# Designing a nanobody against a helix-turn-helix protein

The target is a helix-turn-helix DNA binding domain protein from Caudoviricetes, possibly a single domain of it.

Target sequence: MKDTAPARARTTRTTELTTTRSLTLGDLGAFVRECEGEGWTPDASVTFHQQHGDRPGELSTYSLRVSETR

Starting nanobody: QVQLVESGGGSVQAGGSLRLSCAASGNIYLLERMGWFRQGPGKEREGVASINIGDGSTYYTDSVKGRFTISQDNAKNTIYLQMNSLKPEDTAMYFCAGRLSVELRSNGRKRYDYWGRGTQVTVSS

The site combines a target strand, T12 to T19, with nearby R21 and T24 and a helical face running from G26 to E38. The nanobody's CDR3 loop starts out along the strand, with CDR1 against the helical face. Numbering is sequential along each chain, not by an antibody scheme.

Every structure and outcome here is a computer prediction, and no binding was measured. Each round alters the incumbent, the best design so far.

## Round 1: S to R at position 101, V to Y at 102, E to V at 103

Problem: What do these neighboring CDR3 substitutions do?

Solution: The variant is expected to be a far stronger binder and becomes the incumbent. Y102 covers target L17 and T19 as valine did, but also reaches D27 and hydrogen-bonds to it. V103 keeps the backbone pairing with target T18, while R101 gives up serine's hydrogen bond to target R21. Some CDR1 contacts also disappear. Tyrosine's reach plausibly helps, though the round isolates no substitution.

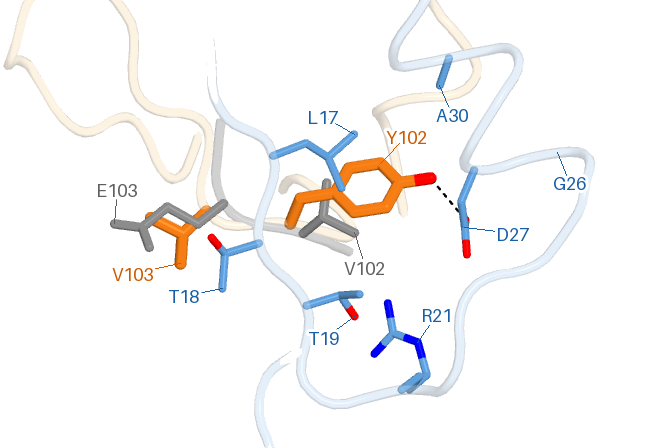
V to Y at position 102 and E to V at 103 near target L17, T18 and D27, with old side chains gray, new ones orange and target residues blue. Here and below, any dashes link polar atoms that lie close in one sampled model; the discussion ignores those that don't recur across predictions.

## Round 2: E to D at position 32

Problem: Does the length of this CDR1 acid matter?

Solution: With aspartate, the nanobody is expected to be a weaker binder, so E32 stays. Neither residue touches the target consistently, and the contacts leave the result unexplained.

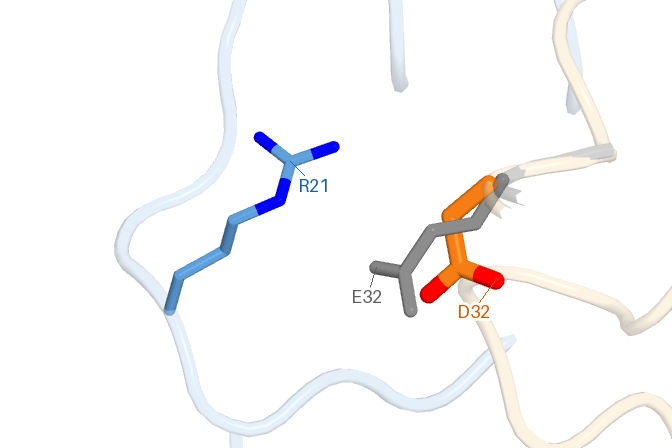
E to D at position 32, with target R21.

## Round 3: S to Y at position 106

Problem: How does an aromatic ring fare here in CDR3?

Solution: This design is expected to be a stronger binder and takes over as incumbent. Serine hydrogen-bonded to target E38. Tyrosine lies against T15, E34 and E38 and hydrogen-bonds to E34, so it probably helps by bridging strand and helix. Binder Q1 and N107 gain hydrogen bonds to target E38 and T14 respectively, while binder L104 loses contact with E34.

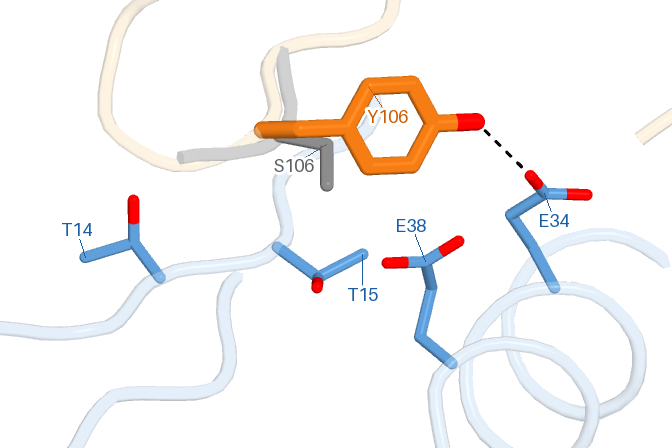
S to Y at position 106, with target T15, E34 and E38.

## Round 4: N to L at position 27, Y to N at 102, Y to G at 114

Problem: What follows from changing CDR1 and CDR3 together?

Solution: The result is expected to be a far weaker binder and is dropped. The variant cannot be placed reliably on the target. Leucine cannot make N27's side-chain hydrogen bonds to target A30, R33 and E34, and asparagine lacks Y102's reach. Y114 only grazed target E34, but glycine might loosen the loop.

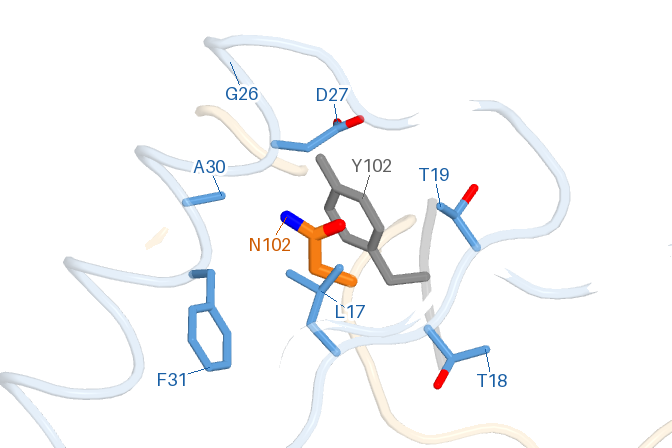
Y to N at position 102, overlaid on the incumbent's pose, with target L17, T19 and D27.

## Round 5: Y to E at position 29, Y to V at 102, Y to F at 106

Problem: What happens when these CDR1 and CDR3 tyrosines are replaced?

Solution: The incumbent holds, as the variant is expected to be a far weaker binder. Its position on the target is uncertain. A charge replaces the ring that rested on target G26 and A30, and the hydroxyls that bonded to target D27 and E34 are gone. Any of these could contribute.

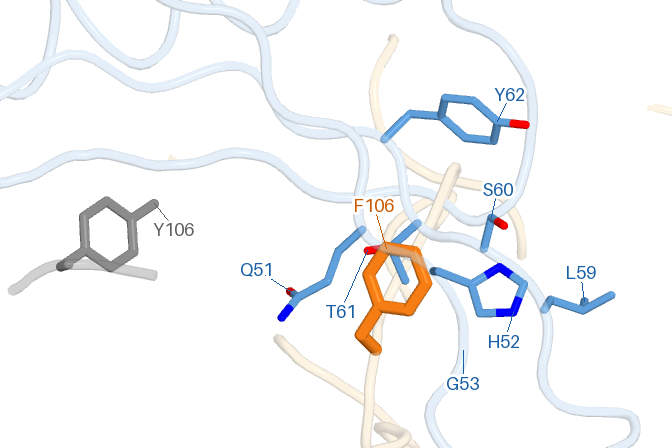
Y to F at position 106, overlaid on the incumbent's pose, with target Q51, H52 and Y62.

## Round 6: L to I at position 30

Problem: What does swapping isomers in CDR1 do?

Solution: Isoleucine is expected to make a far weaker binder, and L30 stays. No dependable pose emerges. Leucine only brushed target L17, A30 and E34, so contacts explain little. Branching nearer the backbone may disturb the loop's shape.

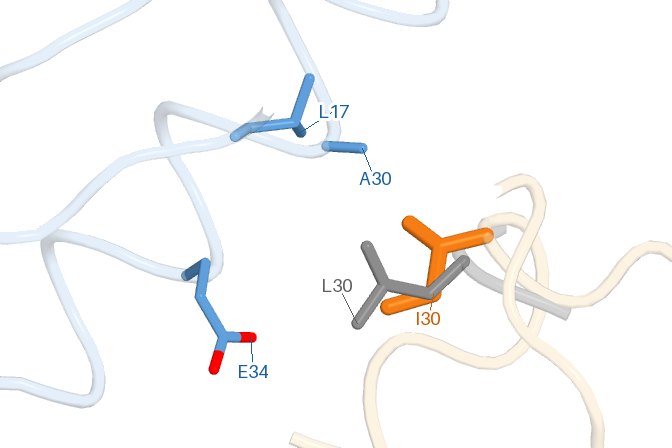
L to I at position 30, overlaid on the incumbent's pose, with target L17, A30 and E34.

## Round 7: R to Y at position 101

Problem: How does trading a CDR3 charge for a ring turn out?

Solution: The variant is expected to be a far weaker binder and is set aside. R101 sits near the like charge of target R21, so removing it might seem helpful, yet the complex becomes uncertain. The contacts do not account for this.

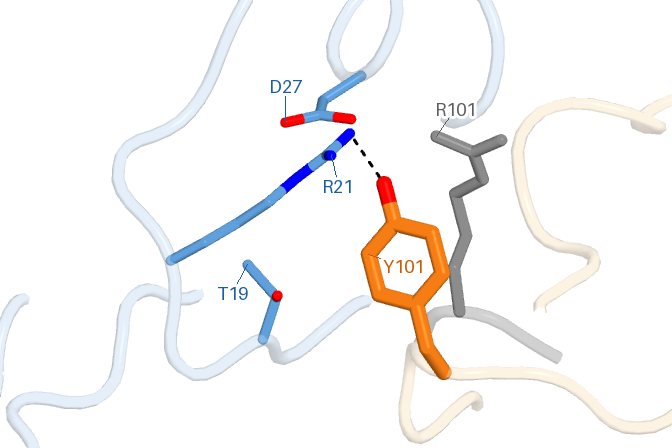
R to Y at position 101, with target T19, R21 and D27.

## Round 8: Y to L at position 29

Problem: How does leucine compare with tyrosine in CDR1?

Solution: It is expected to give an about equally strong binder, and the incumbent keeps Y29. Leucine retains contact with target A30 but not G26. Nearby, binder N27 rests against target R33 instead of hydrogen-bonding to it, and binder Y102 and R105 gain contacts. A nonpolar side chain over A30 may be enough.

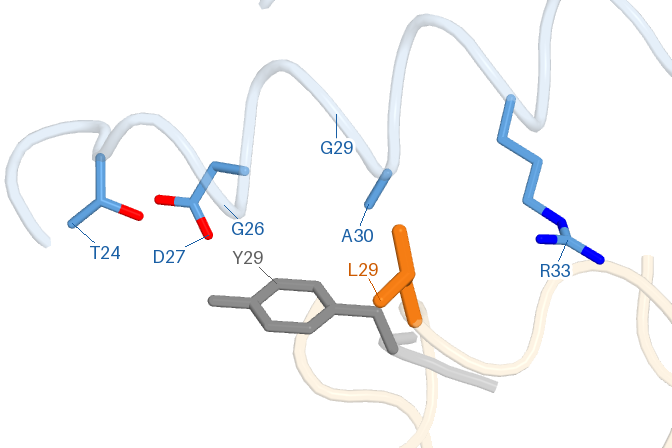
Y to L at position 29, with target G26 and A30.

## Round 9: N to A at position 27, Y to F at 102, N to T at 107

Problem: What comes of making these CDR1 and CDR3 positions less polar?

Solution: This combination is expected to be a far weaker binder and is discarded. No convincing complex forms in the model. It removes the groups through which N27 and Y102 bonded to the target helix, and alters N107, which rested on target R13 and bonded to T14. Their separate effects are unknown.

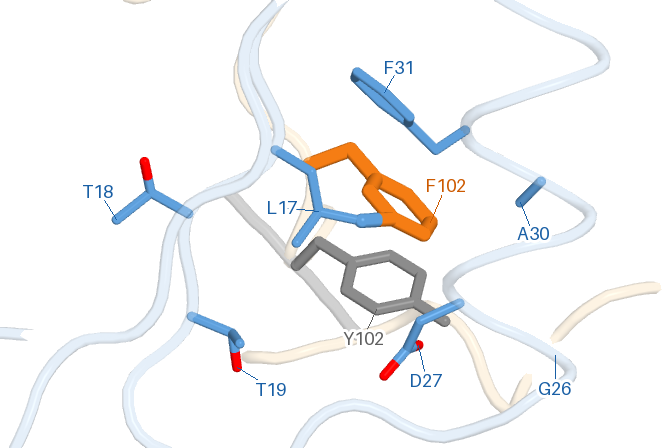
Y to F at position 102, with target L17, T19 and D27.

## Round 10: Y to N at position 102, L to K at 104, R to N at 105

Problem: How does this polar CDR3 combination fare?

Solution: It is expected to be a far weaker binder, leaving the incumbent in place. The binding arrangement is unresolved. Y102 and L104 both covered target L17, which polar replacements probably suit poorly, and asparagine cannot reproduce R105's salt bridge to target E16.

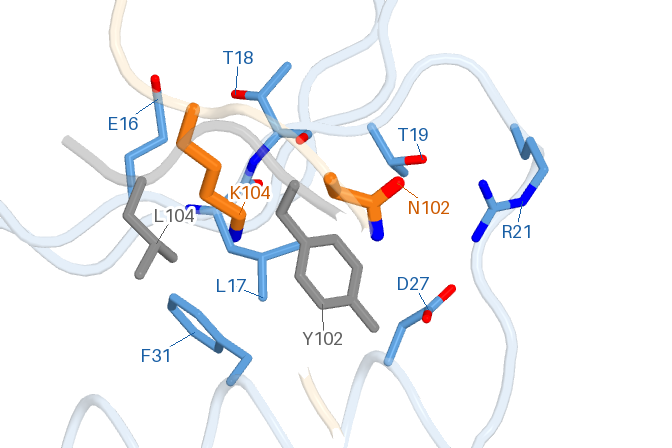
Y to N at position 102 and L to K at 104, overlaid on the incumbent's pose, with target E16, L17 and D27.

## Round 11: Y to F at position 102, L to Y at 104, Y to R at 106

Problem: What does rearranging the rings of CDR3 do?

Solution: The new design is expected to be a far weaker binder and goes no further. Its pose is doubtful. Arginine might have suited target E34 and E38, but it replaces the Y106 ring, while Y104 may crowd target L17 and F102 cannot hydrogen-bond to target D27.

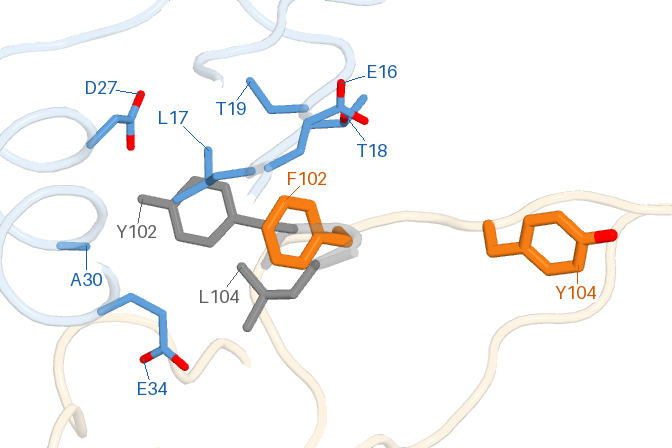
Y to F at position 102 and L to Y at 104, overlaid on the incumbent's pose, with target L17, D27 and E34.

## Round 12: Y to F at position 102

Problem: Does this CDR3 hydroxyl matter on its own?

Solution: Without it, the nanobody is expected to be a weaker binder, so Y102 remains. Phenylalanine still covers target L17, T19 and D27 but loses the hydrogen bond to D27. Added contacts from binder N27, Y29 and L104 do not compensate, suggesting that the bond itself is valuable.

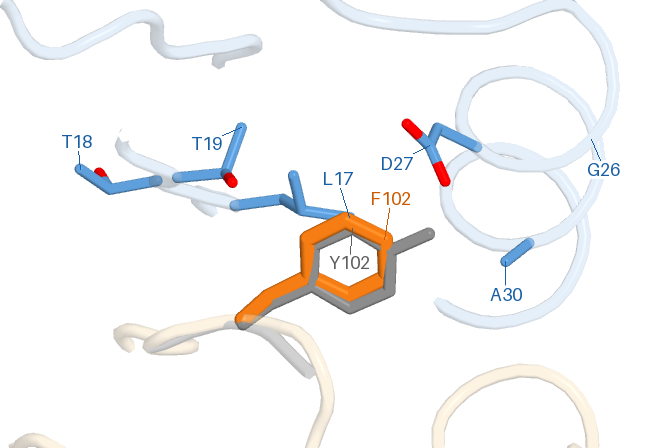
Y to F at position 102, with target L17, T19 and D27.

## Round 13: Y to W at position 102, R to Q at 105, Y to E at 106

Problem: What do a larger ring and a more negative CDR3 bring?

Solution: Together they are expected to make a far weaker binder, and none is kept. W102 preserves tyrosine's contacts, including the bond to target D27, and adds A30. However, Q105 trades the salt bridge with target E16 for a hydrogen bond, E106 brings negative charge beside target E34 and E38, and binder L104 leaves target L17. Charge mismatch is a likely contributor.

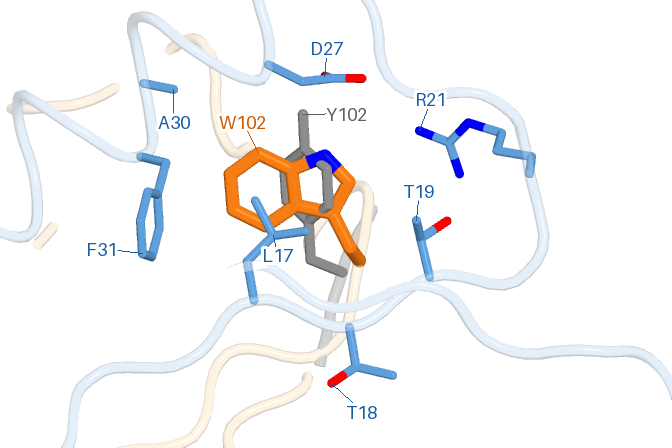
Y to W at position 102, with target L17, D27 and A30.

## Round 14: R to D at position 101, Y to S at 102, V to T at 103

Problem: How do small polar residues serve this CDR3 stretch?

Solution: The incumbent stands, with the variant expected to be a far weaker binder. The model finds no trustworthy placement. Aspartate could in principle complement target R21, and threonine could keep the backbone pairing with target T18, but serine is probably too short to span L17 and D27.

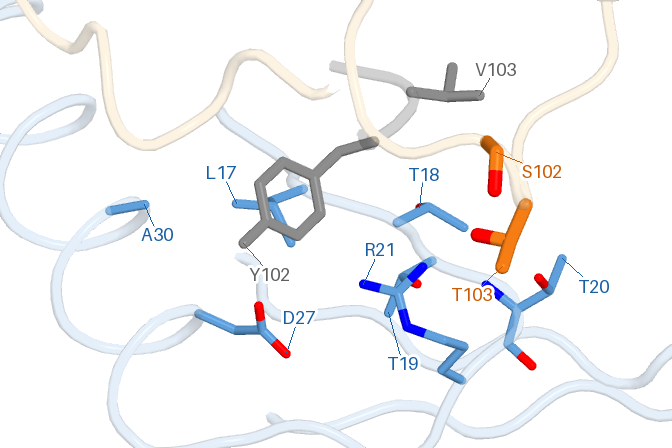
Y to S at position 102 and V to T at 103, overlaid on the incumbent's pose, with target L17, T18 and D27.

## Round 15: R to L at position 105

Problem: What does a nonpolar residue do at this CDR3 position?

Solution: Leucine is expected to give a weaker binder, so R105 is retained. Backbone pairing and side-chain contact with target E16 survive, but the salt bridge is lost, which points to the charge as the useful feature.

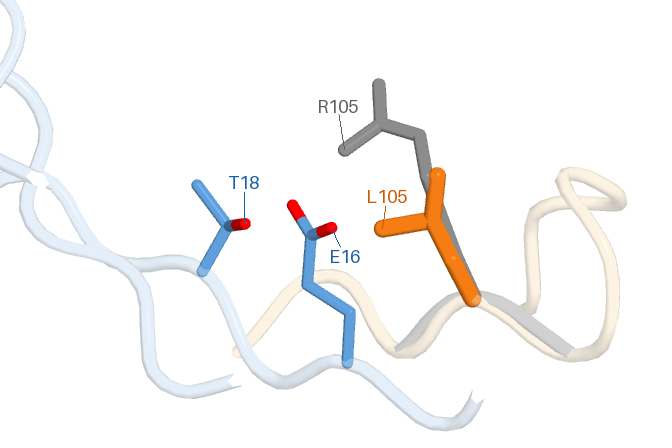
R to L at position 105, with target E16 and T18.

## Round 16: N to Y at position 27

Problem: How does a ring compare with an amide here in CDR1?

Solution: The variant is expected to be a far weaker binder and is not adopted. It has no well-supported pose. N27 hydrogen-bonded to target R33, E34 and the backbone of A30, an arrangement that bulky tyrosine probably cannot match.

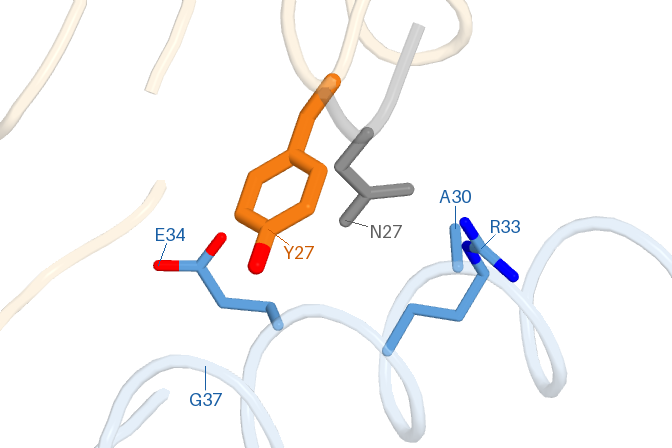
N to Y at position 27, with target A30, R33 and E34.

## What this target wants

The best design comes from round 3 and carries R101, Y102, V103 and Y106. It is expected to be a far stronger binder than the start, and its interface is confidently predicted.

Final nanobody: QVQLVESGGGSVQAGGSLRLSCAASGNIYLLERMGWFRQGPGKEREGVASINIGDGSTYYTDSVKGRFTISQDNAKNTIYLQMNSLKPEDTAMYFCAGRLRYVLRYNGRKRYDYWGRGTQVTVSS

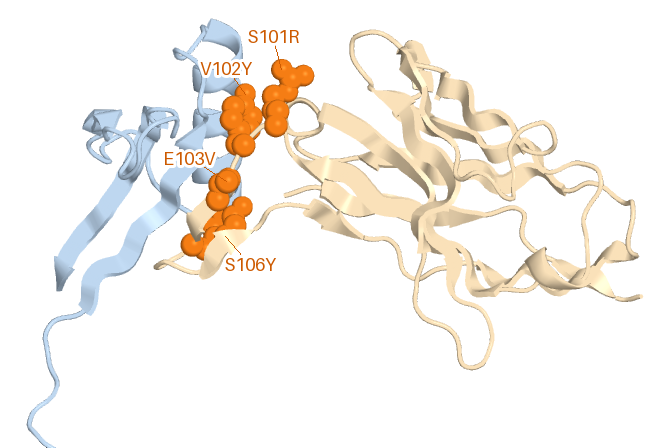
The final complex, with the target pale blue, the binder pale orange and side chains that differ from the start as orange spheres.

The predictions favor a CDR3 whose backbone pairs with target T18, E16 and T14 through positions 103, 105 and 107, while tyrosines at 102 and 106 link that strand to the helix and hydrogen-bond to target D27 and E34. They also favor a positive charge at 105, facing target E16. Leucine at 104 covers target L17, though it was never changed alone.

In CDR1, the predictions favor a compact amide at 27 and accept tyrosine or leucine at 29. They argue against a ring at 27, loss of the hydroxyl at 102 and, less directly, an acid at 106. Binder L30, E32 and R101 are also best kept, since the single replacement tried at each is predicted to weaken binding despite their limited contact with the target.